Nanobody design against a DUF2288 domain-containing protein from Geobacteraceae

Target sequence: MSAIKEELATKIDSTDWLSLRAHLERGGVIIVDPMLDLAEVGAAVANDEVKTVERWLLSGLLSKPSAEQIQAWDAESGKSFLCLIVSPYVLAQEERPVKG

Starting nanobody, numbered sequentially along the chain: QVQLVESGGGLVQAGGSLRLSCAASGSITHSDSMGWYRQAPGKQRDFLAVIITPDDPLYADSVKGRFTISRDNAKNTAYLQMNSLKVEDTAVYYCAATNERELFVIYWGQGTQVTVSS

Predicted complex (target, then binder):
Amino acid sequence: MSAIKEELATKIDSTDWLSLRAHLERGGVIIVDPMLDLAEVGAAVANDEVKTVERWLLSGLLSKPSAEQIQAWDAESGKSFLCLIVSPYVLAQEERPVKG
Amino acid sequence: QVQLVESGGGLVQAGGSLRLSCAASGSITHSDSMGWYRQAPGKQRDFLAVIITPDDPLYADSVKGRFTISRDNAKNTAYLQMNSLKVEDTAVYYCAATNERELFVIYWGQGTQVTVSS
Repeated sequence: MSAIKEELATKIDSTDWLSLRAHLERGGVIIVDPMLDLAEVGAAVANDEVKTVERWLLSGLLSKPSAEQIQAWDAESGKSFLCLIVSPYVLAQEERPVKG
Repeated sequence: QVQLVESGGGLVQAGGSLRLSCAASGSITHSDSMGWYRQAPGKQRDFLAVIITPDDPLYADSVKGRFTISRDNAKNTAYLQMNSLKVEDTAVYYCAATNERELFVIYWGQGTQVTVSS
């Protein structure tokens, strides 16, 4: 049982794309595939689990935003992400609209 | 100062085989991880296979059983053996590498064209 993962899960917050976009200049925004647990990714980064991170990165489950993605998100109204800060990185996972 | 050079691409008939090579130079060493992606025209770049140091291969479901990733550490070279090729395997194939010293950095090769004809 990971106390760090549980603590990080409480720090996940919803952020609009425009706010996230402002952090791109630092180069620390990492996009997390929806199949991954954001808190689990955060814990692996916080614990410096390099091989786990490399596996996700090279299999495409973690990525830096591409120019095409940025362009698409700039055009979307109301685009939002779940975000978790593990300094110096901002881990971001796309939110799907919820119908209600 | 990282260079990845792919070779081995070309034309092949469906059902055939090709072996791609990716020679790494610069700060990429035998202790670093390497992988393969492909991109068909008008499509996003797709993950195919990765070998995490020292010998932990992972494959995309779409190529599992047909493609094999391997590595020759003495030559600092990764290979992708592609068997039972299909027309839908036609794409530019890219080598990728990471190193443990630069978290979240991927190095890419220039790509090599693979064309599968019926």

All structures and binding outcomes here are computer predictions, not measurements.

1. With arginine in place of Ser33 (CDR1), phenylalanine in place of Val50 (CDR2) and phenylalanine in place of Leu103 (CDR3), the nanobody ranks far worse than the starting baseline. The original residues respectively hydrogen-bond to target Glu54, rest against target Leu58, and touch target Val53 and Tyr89. The variant has no reliable binding pose, perhaps because three larger side chains crowd the interface.

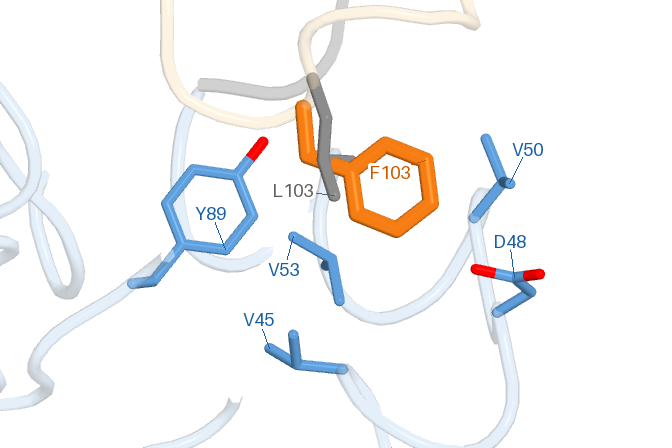
Phenylalanine in place of Leu103 near target Val53 and Tyr89, with the old side chain gray, the new one orange and target residues blue. Each close-up shows one of several predicted models, with close polar atoms joined by dashes; a bond that most other predictions lack is treated as absent in the text.

2. Proline in place of Ser33 and methionine in place of Pro57 (CDR2) are predicted to improve binding, and both enter the baseline. Pro33 trades serine's hydrogen bond for close contact with target Glu54 and Leu58, while binder Ile52 loses Glu54. Position 57 makes no lasting contact either way, so the compact proline ring is the likelier contributor.

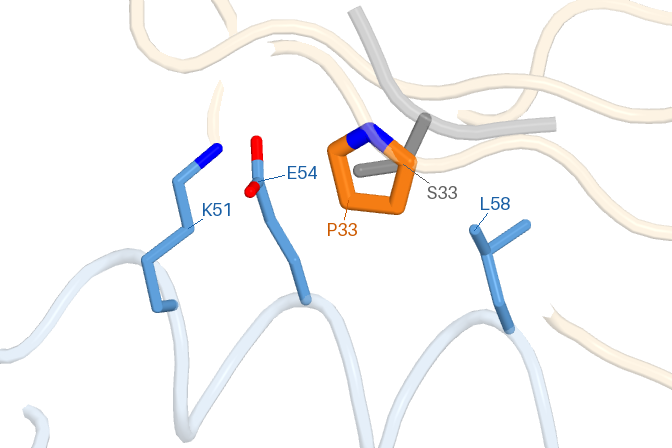
Proline in place of Ser33, with target Lys51, Glu54 and Leu58.

3. Tyrosine in place of both Thr98 and Phe104 in CDR3 is expected to reduce affinity sharply. Thr98 hydrogen-bonds to target Glu54 and fits against target Leu57 and Leu58, while Phe104 covers target Ile30, Val53 and Tyr89. The variant cannot be placed with confidence; extra bulk at 98 or a hydroxyl on that hydrophobic patch could be responsible.

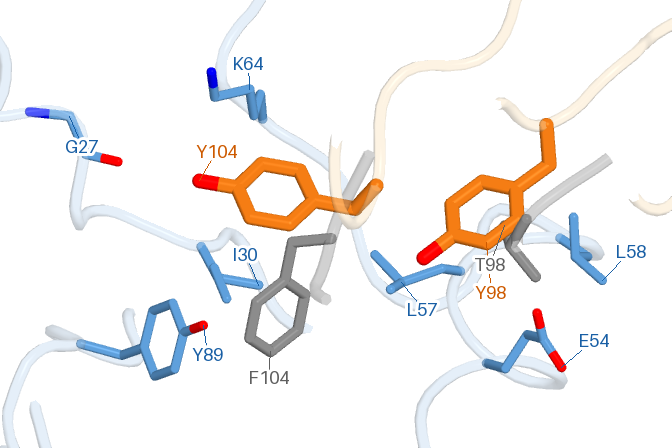
Tyrosines in place of Thr98 and Phe104, with target Ile30, Glu54, Leu57, Leu58 and Tyr89.

4. A variant with histidine in place of Glu100 and asparagine in place of Ile106, both in CDR3, comes out far behind in the prediction. Baseline Glu100 touches target Val50 and hydrogen-bonds through its backbone to target Glu54, and Ile106 lies against target Leu57. The new pose is uncertain, but a polar amide seems a poor partner for that leucine.

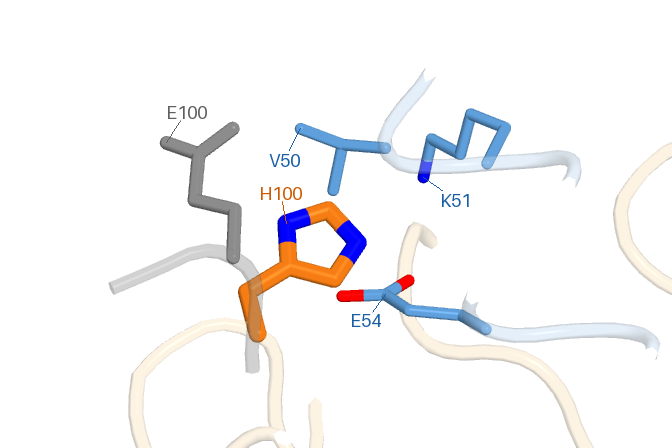
Histidine in place of Glu100, with target Val50, Lys51 and Glu54.

5. Aspartate in place of Ser31 in CDR1 leaves predicted binding about the same, and the baseline stays. Both residues hydrogen-bond to target Lys51 through their backbone, which may explain why the side chain matters little. Elsewhere, binder Thr98 loses its contacts with target Glu54.

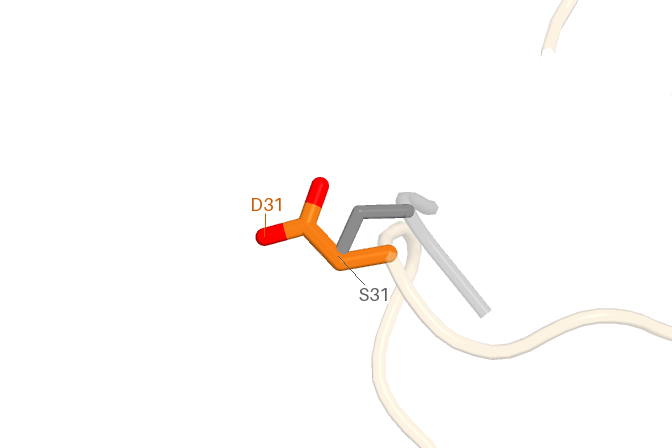
Aspartate in place of Ser31, with no target residue near enough to be drawn.

6. Isoleucine in place of Val50, asparagine in place of Thr98 and alanine in place of Phe104 give what is expected to be a much weaker binder. No dependable pose emerges. Alanine is too short to cover target Ile30, Val53 and Tyr89 as phenylalanine does, though the other mutations, both beside target Leu58, may share the blame.

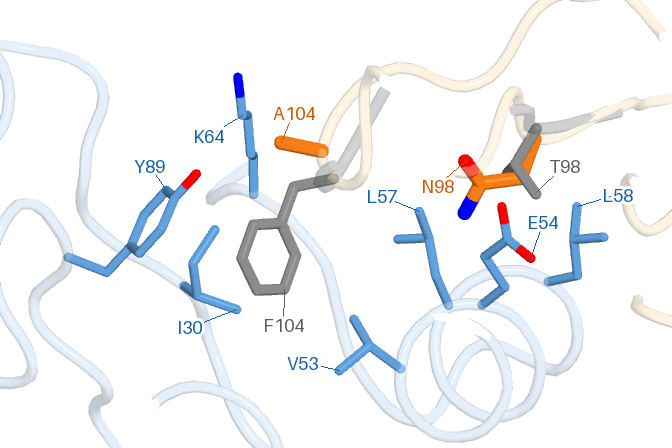
Alanine in place of Phe104 and asparagine in place of Thr98, overlaid on the earlier pose with target Ile30, Val53, Leu58 and Tyr89.

7. In CDR3, tyrosine in place of Ala96, tryptophan in place of Thr98 and methionine in place of Val105 are predicted to impair binding severely. Ala96 and Val105 only graze target Leu58 and Leu57 respectively, whereas Thr98 sits snugly against both. The pose becomes unreliable, plausibly because two large rings cannot fit there.

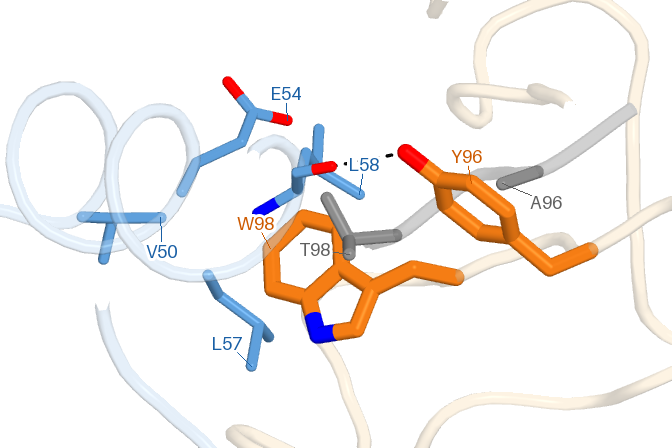
Tryptophan in place of Thr98 and tyrosine in place of Ala96, with target Glu54, Leu57 and Leu58.

8. With aspartate in place of Ser31, aspartate in place of Leu58 (CDR2) and isoleucine in place of Ala96, the variant comes out ahead in the prediction and becomes the baseline. Binder Leu58 only brushes target Ser59, but Asp58 forms a salt bridge with target Arg55. Ile96 closes onto target Leu58, as does binder Ile106, and binder Ile52 gains target Lys51. In exchange, framework Tyr37 no longer presses against target Leu58, and Thr98 loses its hydrogen bond. Since Asp31 alone is neutral, the gain probably comes from the charge pair, the fuller hydrophobic contact or both.

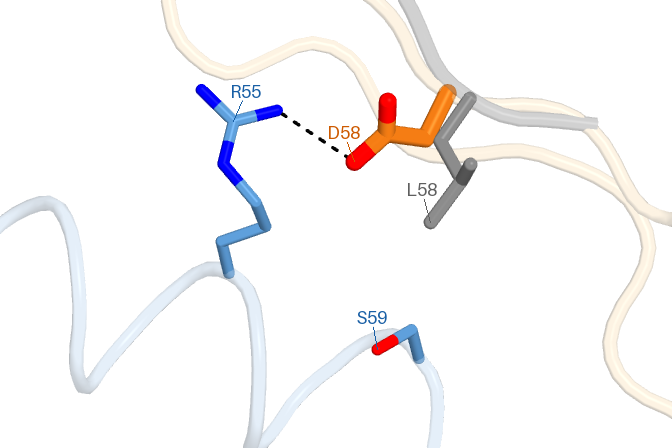
Aspartate in place of binder Leu58, with target Arg55 and Ser59.

9. Threonine in place of Val105 is expected to enhance affinity and is carried forward. Valine skims target Leu57, and threonine lightly touches both it and target Lys64. A hydroxyl may suit this edge near a lysine, but such faint contacts do not really explain the gain.

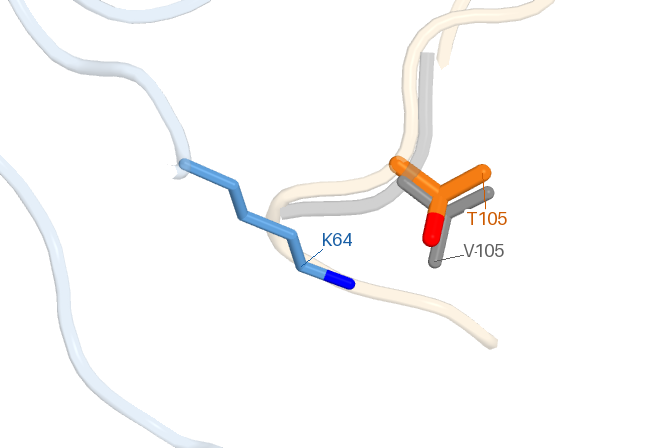
Threonine in place of Val105, with target Lys64.

10. The variant with threonine in place of Val50, asparagine in place of Asp56 and glycine in place of Asp58, all in CDR2, ranks worse. Both aspartate salt bridges to target Arg55 disappear, and Thr50 retains only a trace of valine's contact with target Leu58. Lost charge pairing and looser packing are both plausible causes.

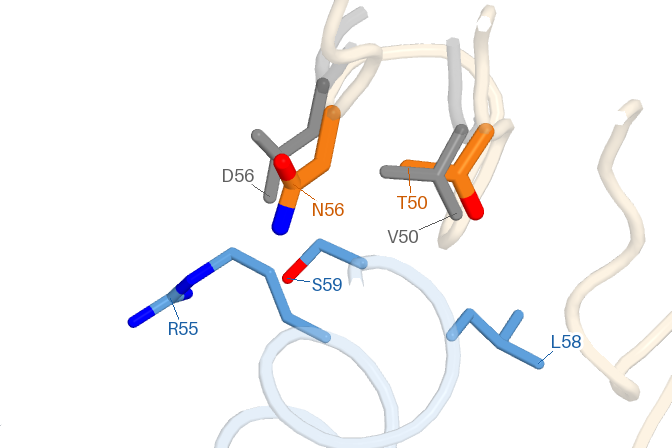
Threonine in place of Val50 and asparagine in place of Asp56, with target Arg55, Leu58 and Ser59.

11. Serine in place of Pro33 and lysine in place of Glu100 are predicted to impair binding. Serine restores the hydrogen bond to target Glu54 but gives up target Leu58. Lys100 hardly reaches target Val50 and lacks the backbone bond to Glu54, while binder Thr98 slips off target Leu57. Together with variant 2, this suggests that packing matters more than a hydrogen bond at 33.

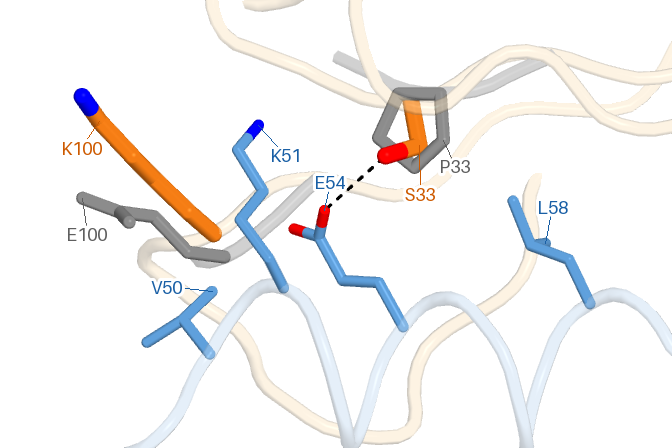
Serine in place of Pro33 and lysine in place of Glu100, with target Val50, Glu54 and Leu58.

12. Isoleucine in place of Asn99 and lysine in place of Leu103, both in CDR3, yield what is expected to be a stronger binder, which becomes the baseline. Leucine touches target Val53, whereas lysine lies along target Tyr89 and forms a salt bridge with target Asp48. Position 99 makes only glancing contact with target Glu54 either way, so lysine is the likelier source of the gain. Binder Glu100 loses its backbone hydrogen bond and now sits near the like charge of Asp48.

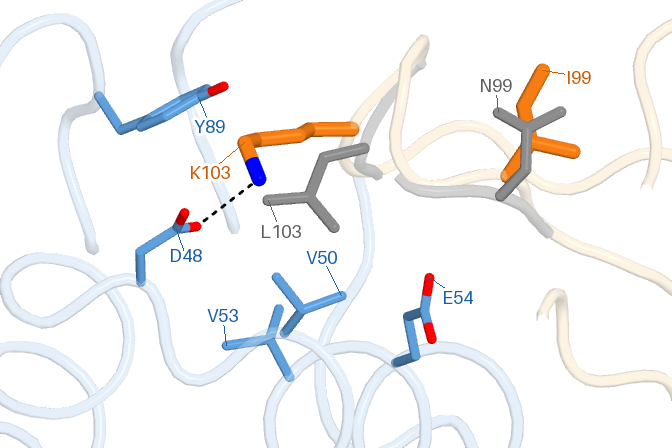
Lysine in place of Leu103 and isoleucine in place of Asn99, with target Asp48, Val53, Glu54 and Tyr89.

13. Glycine in place of Asp58, alanine in place of Ile96 and arginine in place of Lys103 put the variant far behind in the prediction. Arginine keeps the bridge to target Asp48 and exchanges target Tyr89 for packing and a hydrogen bond at target Val45. Glycine, however, abandons target Arg55, and positions 96 and 106 lose their hold on target Leu58. Undoing these gains from variant 8 probably costs more than arginine can offer.

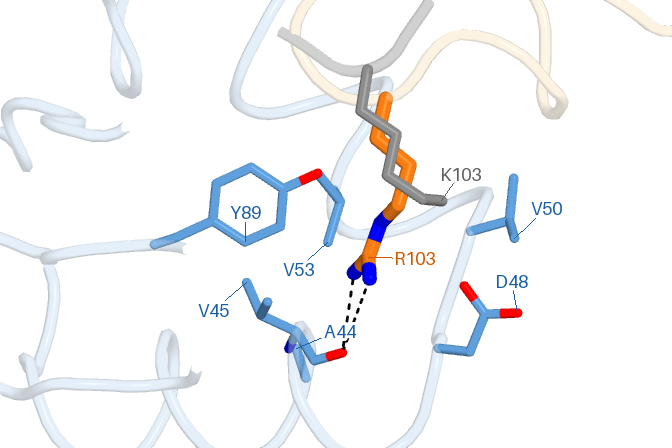
Arginine in place of Lys103, with target Val45, Asp48 and Tyr89.

14. With glutamate in place of Asp31, isoleucine in place of Ala97 (CDR3) and proline in place of Ile106, the design ranks far worse. The pose shifts, and Pro106 meets target Leu61 instead of target Leu57 and Leu58. Neither Glu31 nor Ile97 keeps a steady contact, so the backbone bond to target Lys51 is gone, and binder Pro33 and Ile52 also lose contacts. Proline may distort the end of CDR3, though its effect is not isolated.

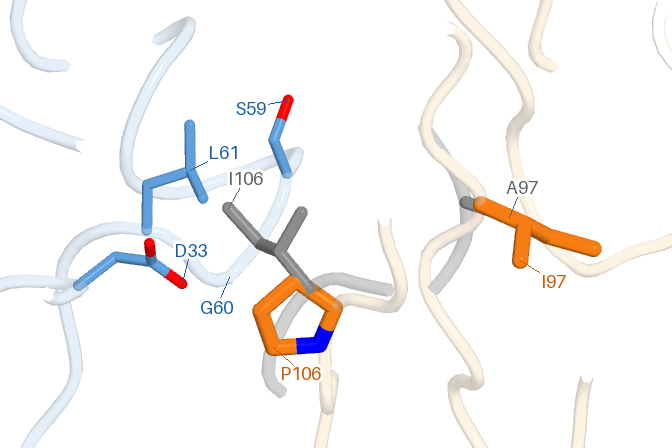
Proline in place of Ile106 and isoleucine in place of Ala97, with the old binder overlaid on the new pose near target Ser59, Gly60 and Leu61.

15. Lysine in place of Ile96 and phenylalanine in place of Ile99 are expected to reduce affinity greatly. Lys96 still touches target Leu58 and adds a hydrogen bond to the backbone of target Leu57, while binder Ile106 loses Leu58. Phe99, like isoleucine, scarcely meets target Glu54. Burying a charge beside the leucines may be costly, but the contacts alone do not explain so large a drop.

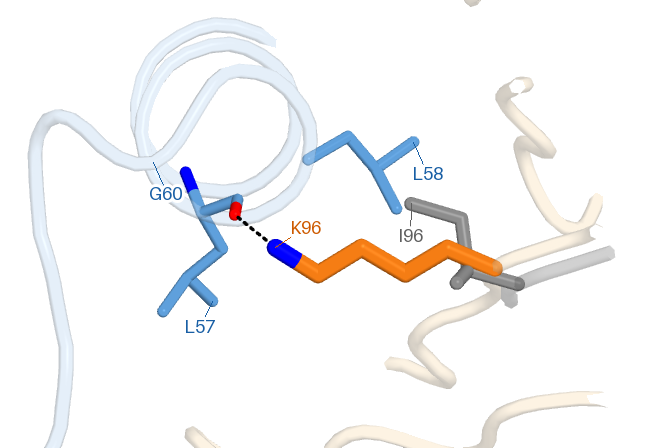
Lysine in place of Ile96, with target Leu57, Leu58 and Gly60.

16. Phenylalanine in place of Ile52 (CDR2) and isoleucine in place of Thr105 come out behind in the prediction. The ring keeps target Arg55 and reaches target Glu54 and Leu58, but leaves target Lys51. Binder Asp31 also loses its bond to Lys51, and Thr98 loses target Leu57. Ile105 makes the same faint contacts as threonine. The ring may displace its neighbors, and losing the hydroxyl at 105 may also count.

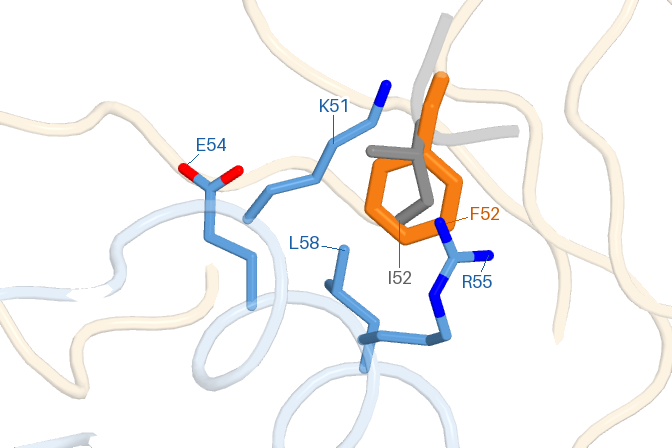
Phenylalanine in place of Ile52, with target Lys51, Glu54, Arg55 and Leu58.

The best design is variant 12, which ranks far better than the start and has a confidently predicted interface. It carries the mutations to Asp31, Pro33, Met57, Asp58, Ile96, Ile99, Lys103 and Thr105.

Final sequence: QVQLVESGGGLVQAGGSLRLSCAASGSITHDDPMGWYRQAPGKQRDFLAVIITPDDMDYADSVKGRFTISRDNAKNTAYLQMNSLKVEDTAVYYCIATIEREKFTIYWGQGTQVTVSS

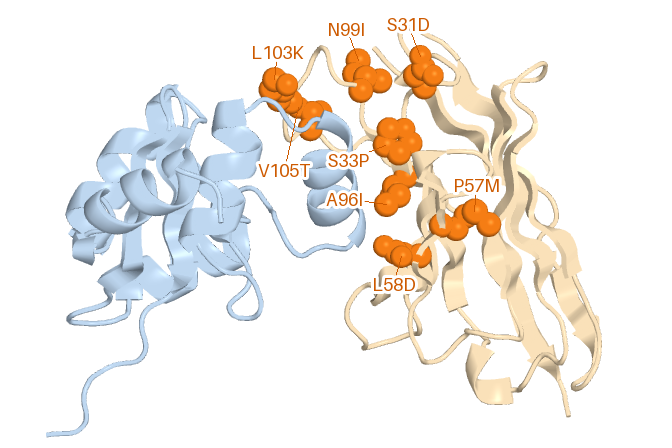
The final complex, with the target pale blue, the binder pale orange and side chains that differ from the start as orange spheres.

The predictions favor a close, largely hydrophobic fit around target Leu57 and Leu58, supplied by binder Pro33, Phe47, Val50, Ile96, Thr98 and Ile106, with Tyr37 hydrogen-bonding to the target backbone. Binder Phe104 covers target Ile30, Val53 and Tyr89, and Ile52 lies against target Lys51 and Arg55. Around this core they favor complementary charges: aspartates at binder 56 and 58 for target Arg55, and lysine at 103 for target Asp48. Threonine is preferred to valine at 105.

They disfavor aromatic bulk at binder 50, 52, 96 and 98, a charge at 96, removal of the CDR2 aspartates, and the replacements tried for Thr98, Phe104 and Ile106. All these warnings come from combined mutations, so each is less certain for a single position.